Client: The target is a bacterial ArsR family transcriptional regulator: MRFDELIHQPTRLRIMAYLRGLGTEAQVEFGTLQKALELTEGNLSRHLSKLEEAGYVAIEKGYSGKRPRTWIRLTGTGADAFDRHLAALEALAQQARSQRAPTENRSREETHEDR

My starting minibinder is: MSLEEELAIAYVAALRKARRVLARGPNGNPKDYIKAFNKAFKPVDKLYDRYERYRERRRRRRRRRRRRRRR

A model of the two together, with the target as the first chain:
Amino acid sequence: MRFDELIHQPTRLRIMAYLRGLGTEAQVEFGTLQKALELTEGNLSRHLSKLEEAGYVAIEKGYSGKRPRTWIRLTGTGADAFDRHLAALEALAQQARSQRAPTENRSREETHEDR
Amino acid sequence: MSLEEELAIAYVAALRKARRVLARGPNGNPKDYIKAFNKAFKPVDKLYDRYERYRERRRRRRRRRRRRRRR
Repeated sequence: MRFDELIHQPTRLRIMAYLRGLGTEAQVEFGTLQKALELTEGNLSRHLSKLEEAGYVAIEKGYSGKRPRTWIRLTGTGADAFDRHLAALEALAQQARSQRAPTENRSREETHEDR
Repeated sequence: MSLEEELAIAYVAALRKARRVLARGPNGNPKDYIKAFNKAFKPVDKLYDRYERYRERRRRRRRRRRRRRRR
């Protein structure tokens, strides 16, 4: 079982989940995202930089009138990475729940792959 | 059950709760959705902190054992 270490961190997972809910065609302003996730400016900026470095988000800078503005968008690569991470979480969670029901433990062995 | 398994269960539960709030349809207040989303992740934050502390402790113990064996 392999998790994406960038996405597995709770703050970055929340960022990715929020952006995934918007879709790859939408973008959100930095301040809006900051308020929505209740993060400090520095904290959000650091996590977004890591996600941008991995190619999971796109950070666009521009202006609204004379005011500088920053927008964030989930990339296609980021959407795919998040979906895979969520699937891995669901698979592990399902396996853990099957261990709570001893009569159903055989299901885990049937999903075992020899690799 | 491992801490990683507990964390995965907590993550899935949090994401499902956030989706259920969305799926209720419009209740006219997007701020309530955002609060529900963030609140659903509170148990994950605590569990991840335990997971990180556990991993850090193991790393420090392994370093101390290596230093003693190098004498």

How does it sit?

Consultant: Two helices lie against the target. The first covers target H8, L13 and the stretch from L89 to A96; the second covers target P10, R14, A36 and L37. The structures and effects I describe are all computed, not measured.

Client: What about Y11Q+L22Q? Binder Y11 packs against target H8, P10, L13 and L89 and hydrogen-bonds to the H8 backbone, while binder L22 has no lasting contact.

Consultant: This mutant is predicted to bind better and becomes the template, the design we build on. Q11 keeps the backbone bond and adds one to target H8 itself, while Q22 bonds to the backbone of target Y18. Either amide could be responsible.

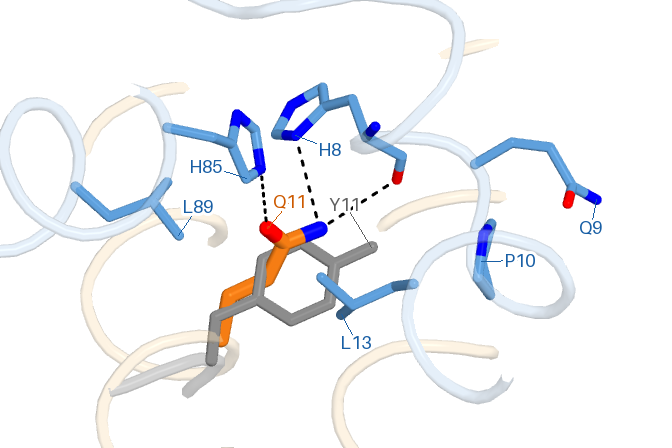
Y11Q near target H8, L13 and L89, with the old side chain gray, the new one orange and target residues blue. Throughout, dashed lines are the polar contacts of just the one model drawn; the text goes by what most predictions agree on, which may be fewer bonds.

Client: And E5D+Y51Q+R55Q? Binder E5 rests on target L92 and A96, Y51 touches target H8, and R55 forms a salt bridge with the target's own E5.

Consultant: Predicted binding is much worse. The shorter D5 keeps only target A96, and neither glutamine holds a contact. Losing both ring packing and a charge pair probably contributes.

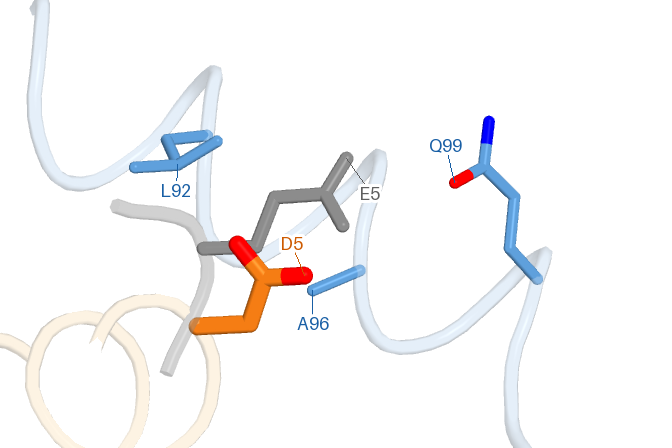
E5D beside target L92, A96 and Q99.

Client: Take E5Q+Q22L+I34R, which replaces binder E5, the backbone-bonding Q22, and I34 on target A36 and E38.

Consultant: That is expected to reduce affinity. Q5 keeps the glutamate's contacts, R34 touches only target A36, and L22 packs on target Y18 without a hydrogen bond. That missing bond is a plausible cause, though not an isolated one.

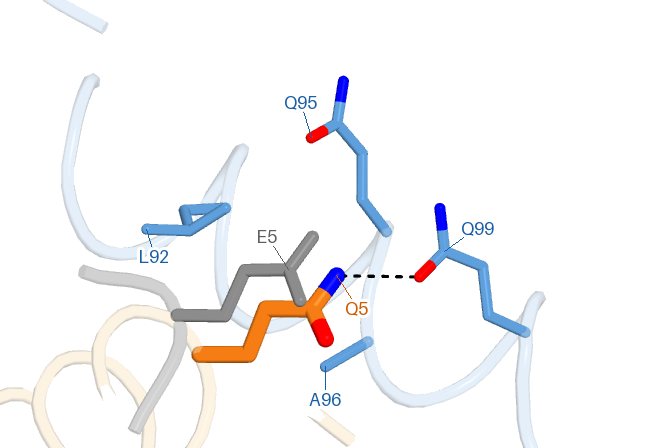
E5Q with target L92, Q95 and A96.

Client: How about E5Y+L7R? Besides the contacts of binder E5, this involves L7 lying against target H8.

Consultant: Expect a large reduction in affinity. Y5 loses target A96, R7 only grazes target H8, and binder A8 leaves target L89. The first helix seems less well seated.

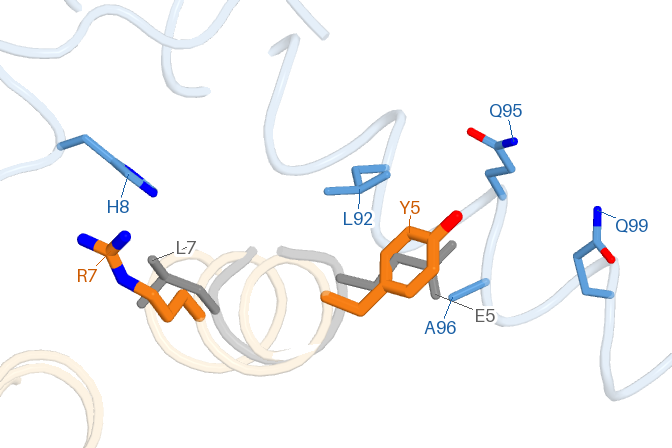
E5Y and L7R with target H8, L92 and A96.

Client: What of L15F+Y33A+Y48E? Binder L15 contacts target L13 and F82, Y33 brushes target Y18, and Y48 covers target H8, Q9 and P10.

Consultant: It is predicted to bind worse, and the pose shifts. F15 trades target L13 for A17, R20 and L86, and A33 makes no steady contact. E48 pairs with target R14 but leaves H8 and Q9. The new contacts apparently don't repay the lost packing.

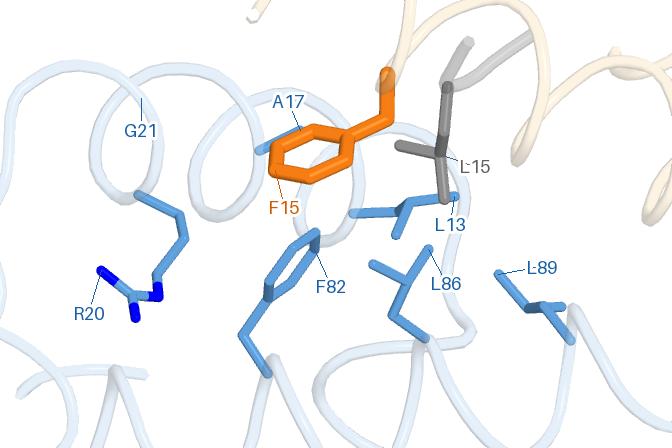
L15F among target L13, A17, F82 and L86.

Client: Consider E5A+F37W+Y51N. Binder E5 and Y51 sit as before, and F37 lies on target Y18 and L37.

Consultant: The mutant is predicted to bind far worse. A5 hardly reaches the target and N51 loses target H8. W37 moves toward target R14 and A17, while binder N38 loses its bond to the target A36 backbone, so the larger ring may crowd its neighbor.

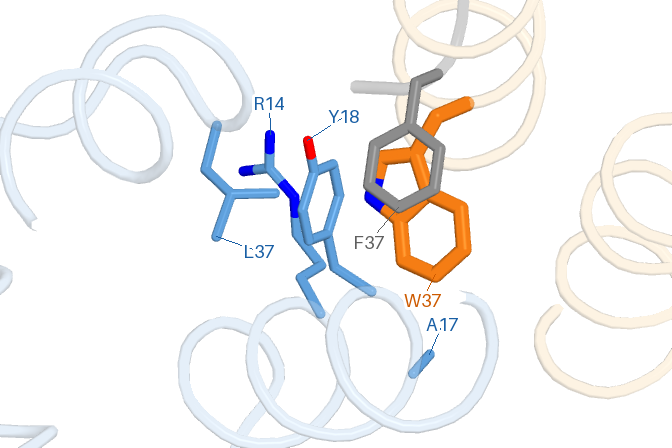
F37W with target R14, A17, Y18 and L37.

Client: And N38L+R55Y? Binder N38 hydrogen-bonds to target R14 and the A36 backbone, and R55 pairs with target E5.

Consultant: Affinity is expected to fall sharply. L38 packs on target A36 and E38, but its side chain cannot hydrogen-bond, and Y55 finds no partner. Both polar links disappear together, so either could explain it.

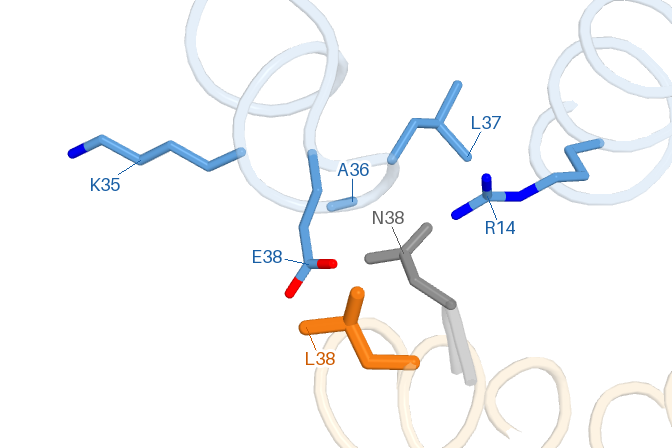
N38L near target R14, A36 and E38.

Client: What happens with E4N+R16S+F37W? Binder E4 skims target M1 and L92, R16 has a salt bridge to target E90, and F37 is on target Y18 and L37.

Consultant: Worse binding is predicted. N4 remains marginal and S16 loses the bridge. W37 touches more of the target, yet binder N38 again loses its backbone bond, which strengthens the suspicion of crowding.

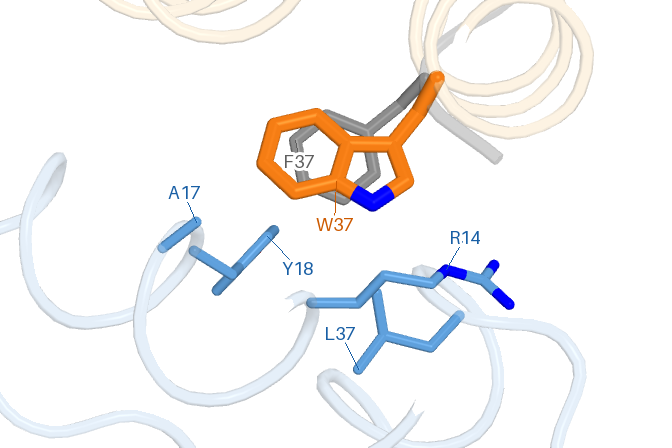
F37W amid target R14, A17, Y18 and L37.

Client: How does E5S+L15V+Y51E fare? Binder E5 touches target L92 and A96, L15 target L13 and F82, and Y51 target H8.

Consultant: Predicted affinity is essentially unchanged, so the template stays. S5 makes little contact, V15 keeps leucine's partners and adds target L86, and E51 hydrogen-bonds to target H8. Gains may offset losses, or packing at position 5 may simply be dispensable.

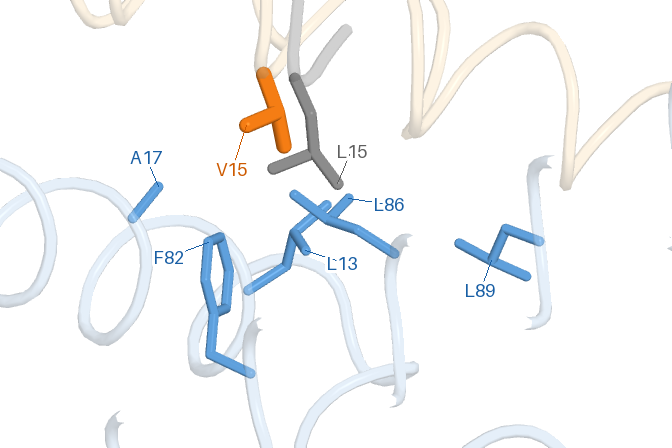
L15V with target L13, F82 and L86.

Client: What about L7F+N27K? Binder L7 is against target H8, and N27 has no regular partner.

Consultant: This is expected to enhance affinity, and both substitutions enter the template. F7 reaches target F3 as well as H8, although binder Q11 loses its backbone bond. Since K27 makes no steady contact, aromatic packing is the likelier explanation.

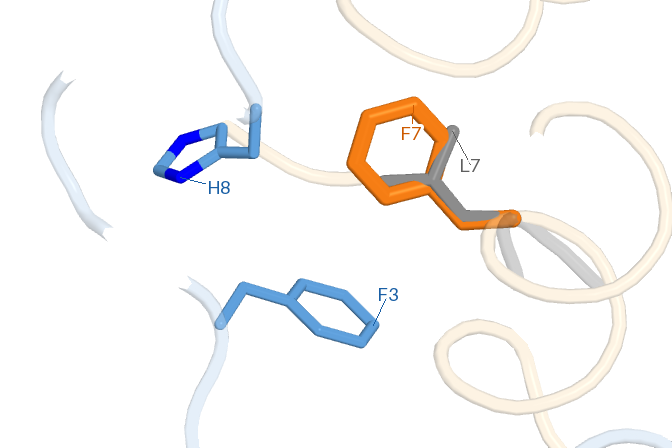
L7F beside target F3 and H8.

Client: And F7D+R16P+F37N? Binder F7 has those ring contacts, R16 pairs with target E90, and F37 covers target A17, Y18 and L37.

Consultant: It is predicted to bind much worse, with no reliable placement from which to read contacts. Removing two aromatic rings and putting proline inside a helix could each be damaging.

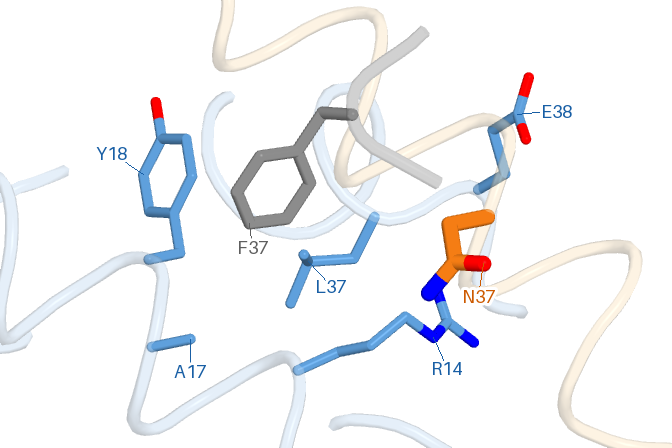
F37N, overlaid on the earlier design's pose, with target A17, Y18 and L37.

Client: Take V12L+I34R+D45I. Binder V12 touches target L89 and E90, I34 touches target A36 and E38, and D45 just brushes target P10.

Consultant: The prediction is better binding, making this the template. L12 retains only target E90, R34 lies along target K35 and A36, and I45 packs on target P10. A nonpolar side chain plausibly suits that proline. I34R also appeared in a mutant predicted to bind worse, so its own effect is unclear.

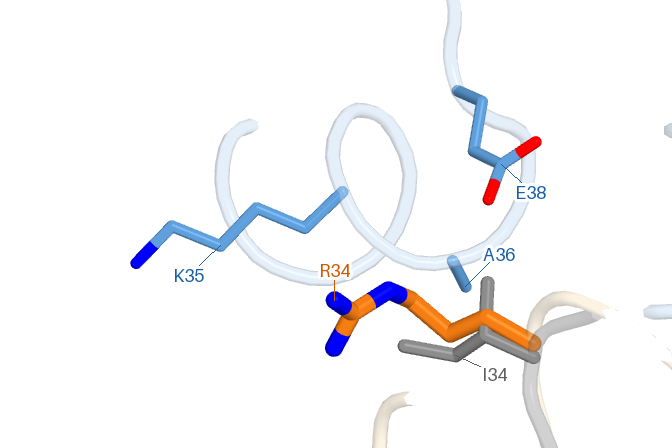
I34R with target K35, A36 and E38.

Client: What of L12F+F41L? Binder L12 contacts target E90, and F41 spans target L13 and R14.

Consultant: Together they are expected to reduce affinity greatly. F12 adds target L86 and L89, but L41 loses target L13. The smaller residue may leave a gap, or the new ring may be too bulky.

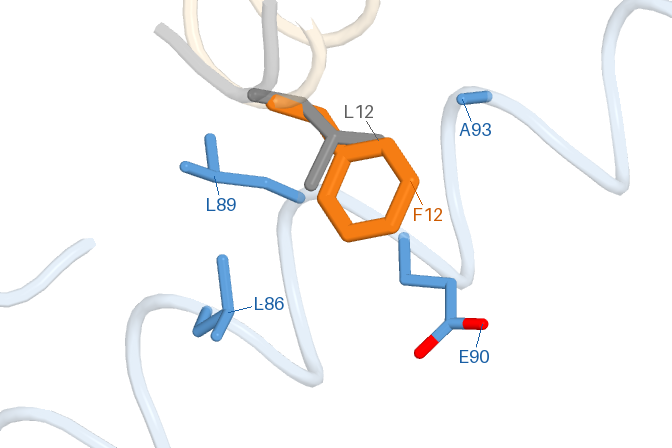
L12F near target L86, L89 and E90.

Client: How about G28M+Y33F+Y54W? Binder Y33 grazes target Y18, while G28 in the loop and Y54 have no stable contacts.

Consultant: This mutant is predicted to bind better and takes over as the template. F33 packs on target Y18, and binder Q22 settles against target Y18 and G21. Dropping the hydroxyl may let the ring fit closer. M28 and W54 hold no contacts, so any part they play is unexplained.

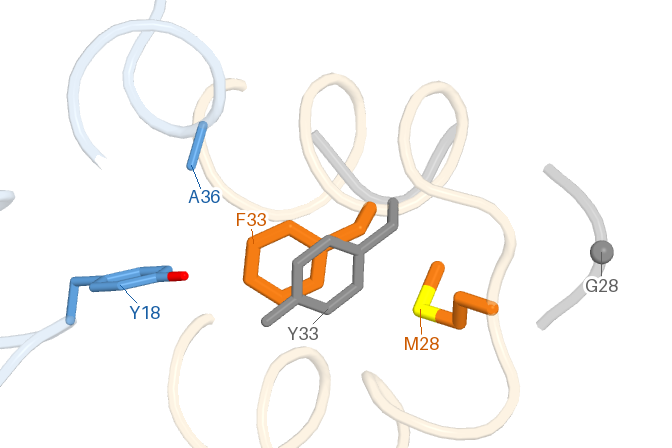
Y33F and G28M, shown with target Y18 and A36.

Client: And E5Q+I9V, with binder E5 on target A96 and I9 on target A93?

Consultant: No real change in affinity is expected, and neither is kept. Both contacts survive, and Q5 adds a hydrogen bond to target Q99. These conservative substitutions appear tolerated.

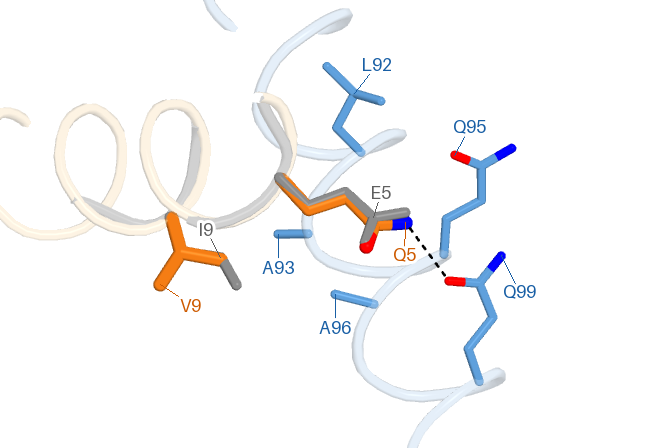
E5Q and I9V with target A93, A96 and Q99.

Client: What about E5P+F33L? Binder E5 is on target A96, and F33 on target Y18.

Consultant: The pair is predicted to bind worse. P5 scarcely meets target A96, L33 loses target Y18, and binder Q22 loses its packing too. The ring may support that patch, though proline could also disturb the first helix.

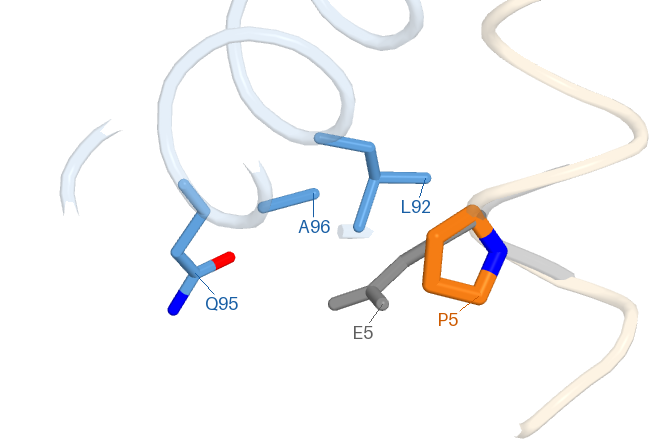
E5P beside target L92, Q95 and A96.

Client: Which design comes out best overall?

Consultant: The one carrying L7F+Y11Q+V12L+L22Q+N27K+G28M+Y33F+I34R+D45I+Y54W. It is predicted to bind far better than the start, with a confidently modelled interface: MSLEEEFAIAQLAALRKARRVQARGPKMNPKDFRKAFNKAFKPVIKLYDRYERWRERRRRRRRRRRRRRRR

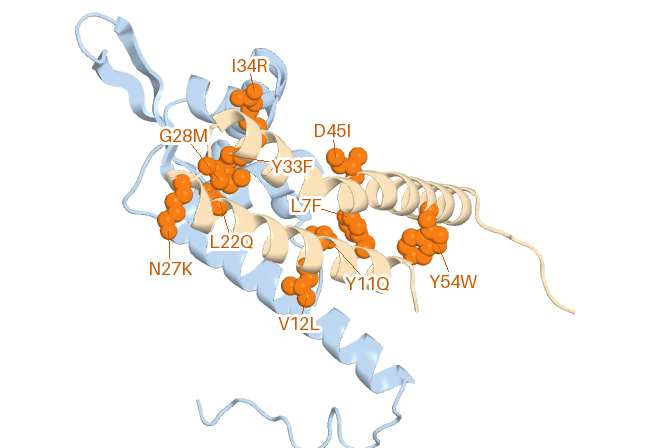
The final complex, target pale blue and binder pale orange, with side chains that differ from the start as orange spheres.

Client: So what does this target want from a binder?

Consultant: The predictions favor aromatic packing supported by hydrogen bonds. On the binder, that means F7 on target F3 and H8, F33 and F37 around target Y18, F41 on target L13 and R14, and Y48 over target H8 to P10. Aliphatic side chains suit binder positions 12, 15 and 45.

The favored polar residues are binder Q11, now bonded to target H85, Q22 at the target Y18 backbone, and N38 at target R14 and A36. Binder R55 pairs with target E5, and R34 with target E38.

The predictions argue against larger rings at binder 12, 15 and 37, prolines within the first helix, and removing those aromatic or polar links. Every substitution came with others, so each individual preference remains an inference.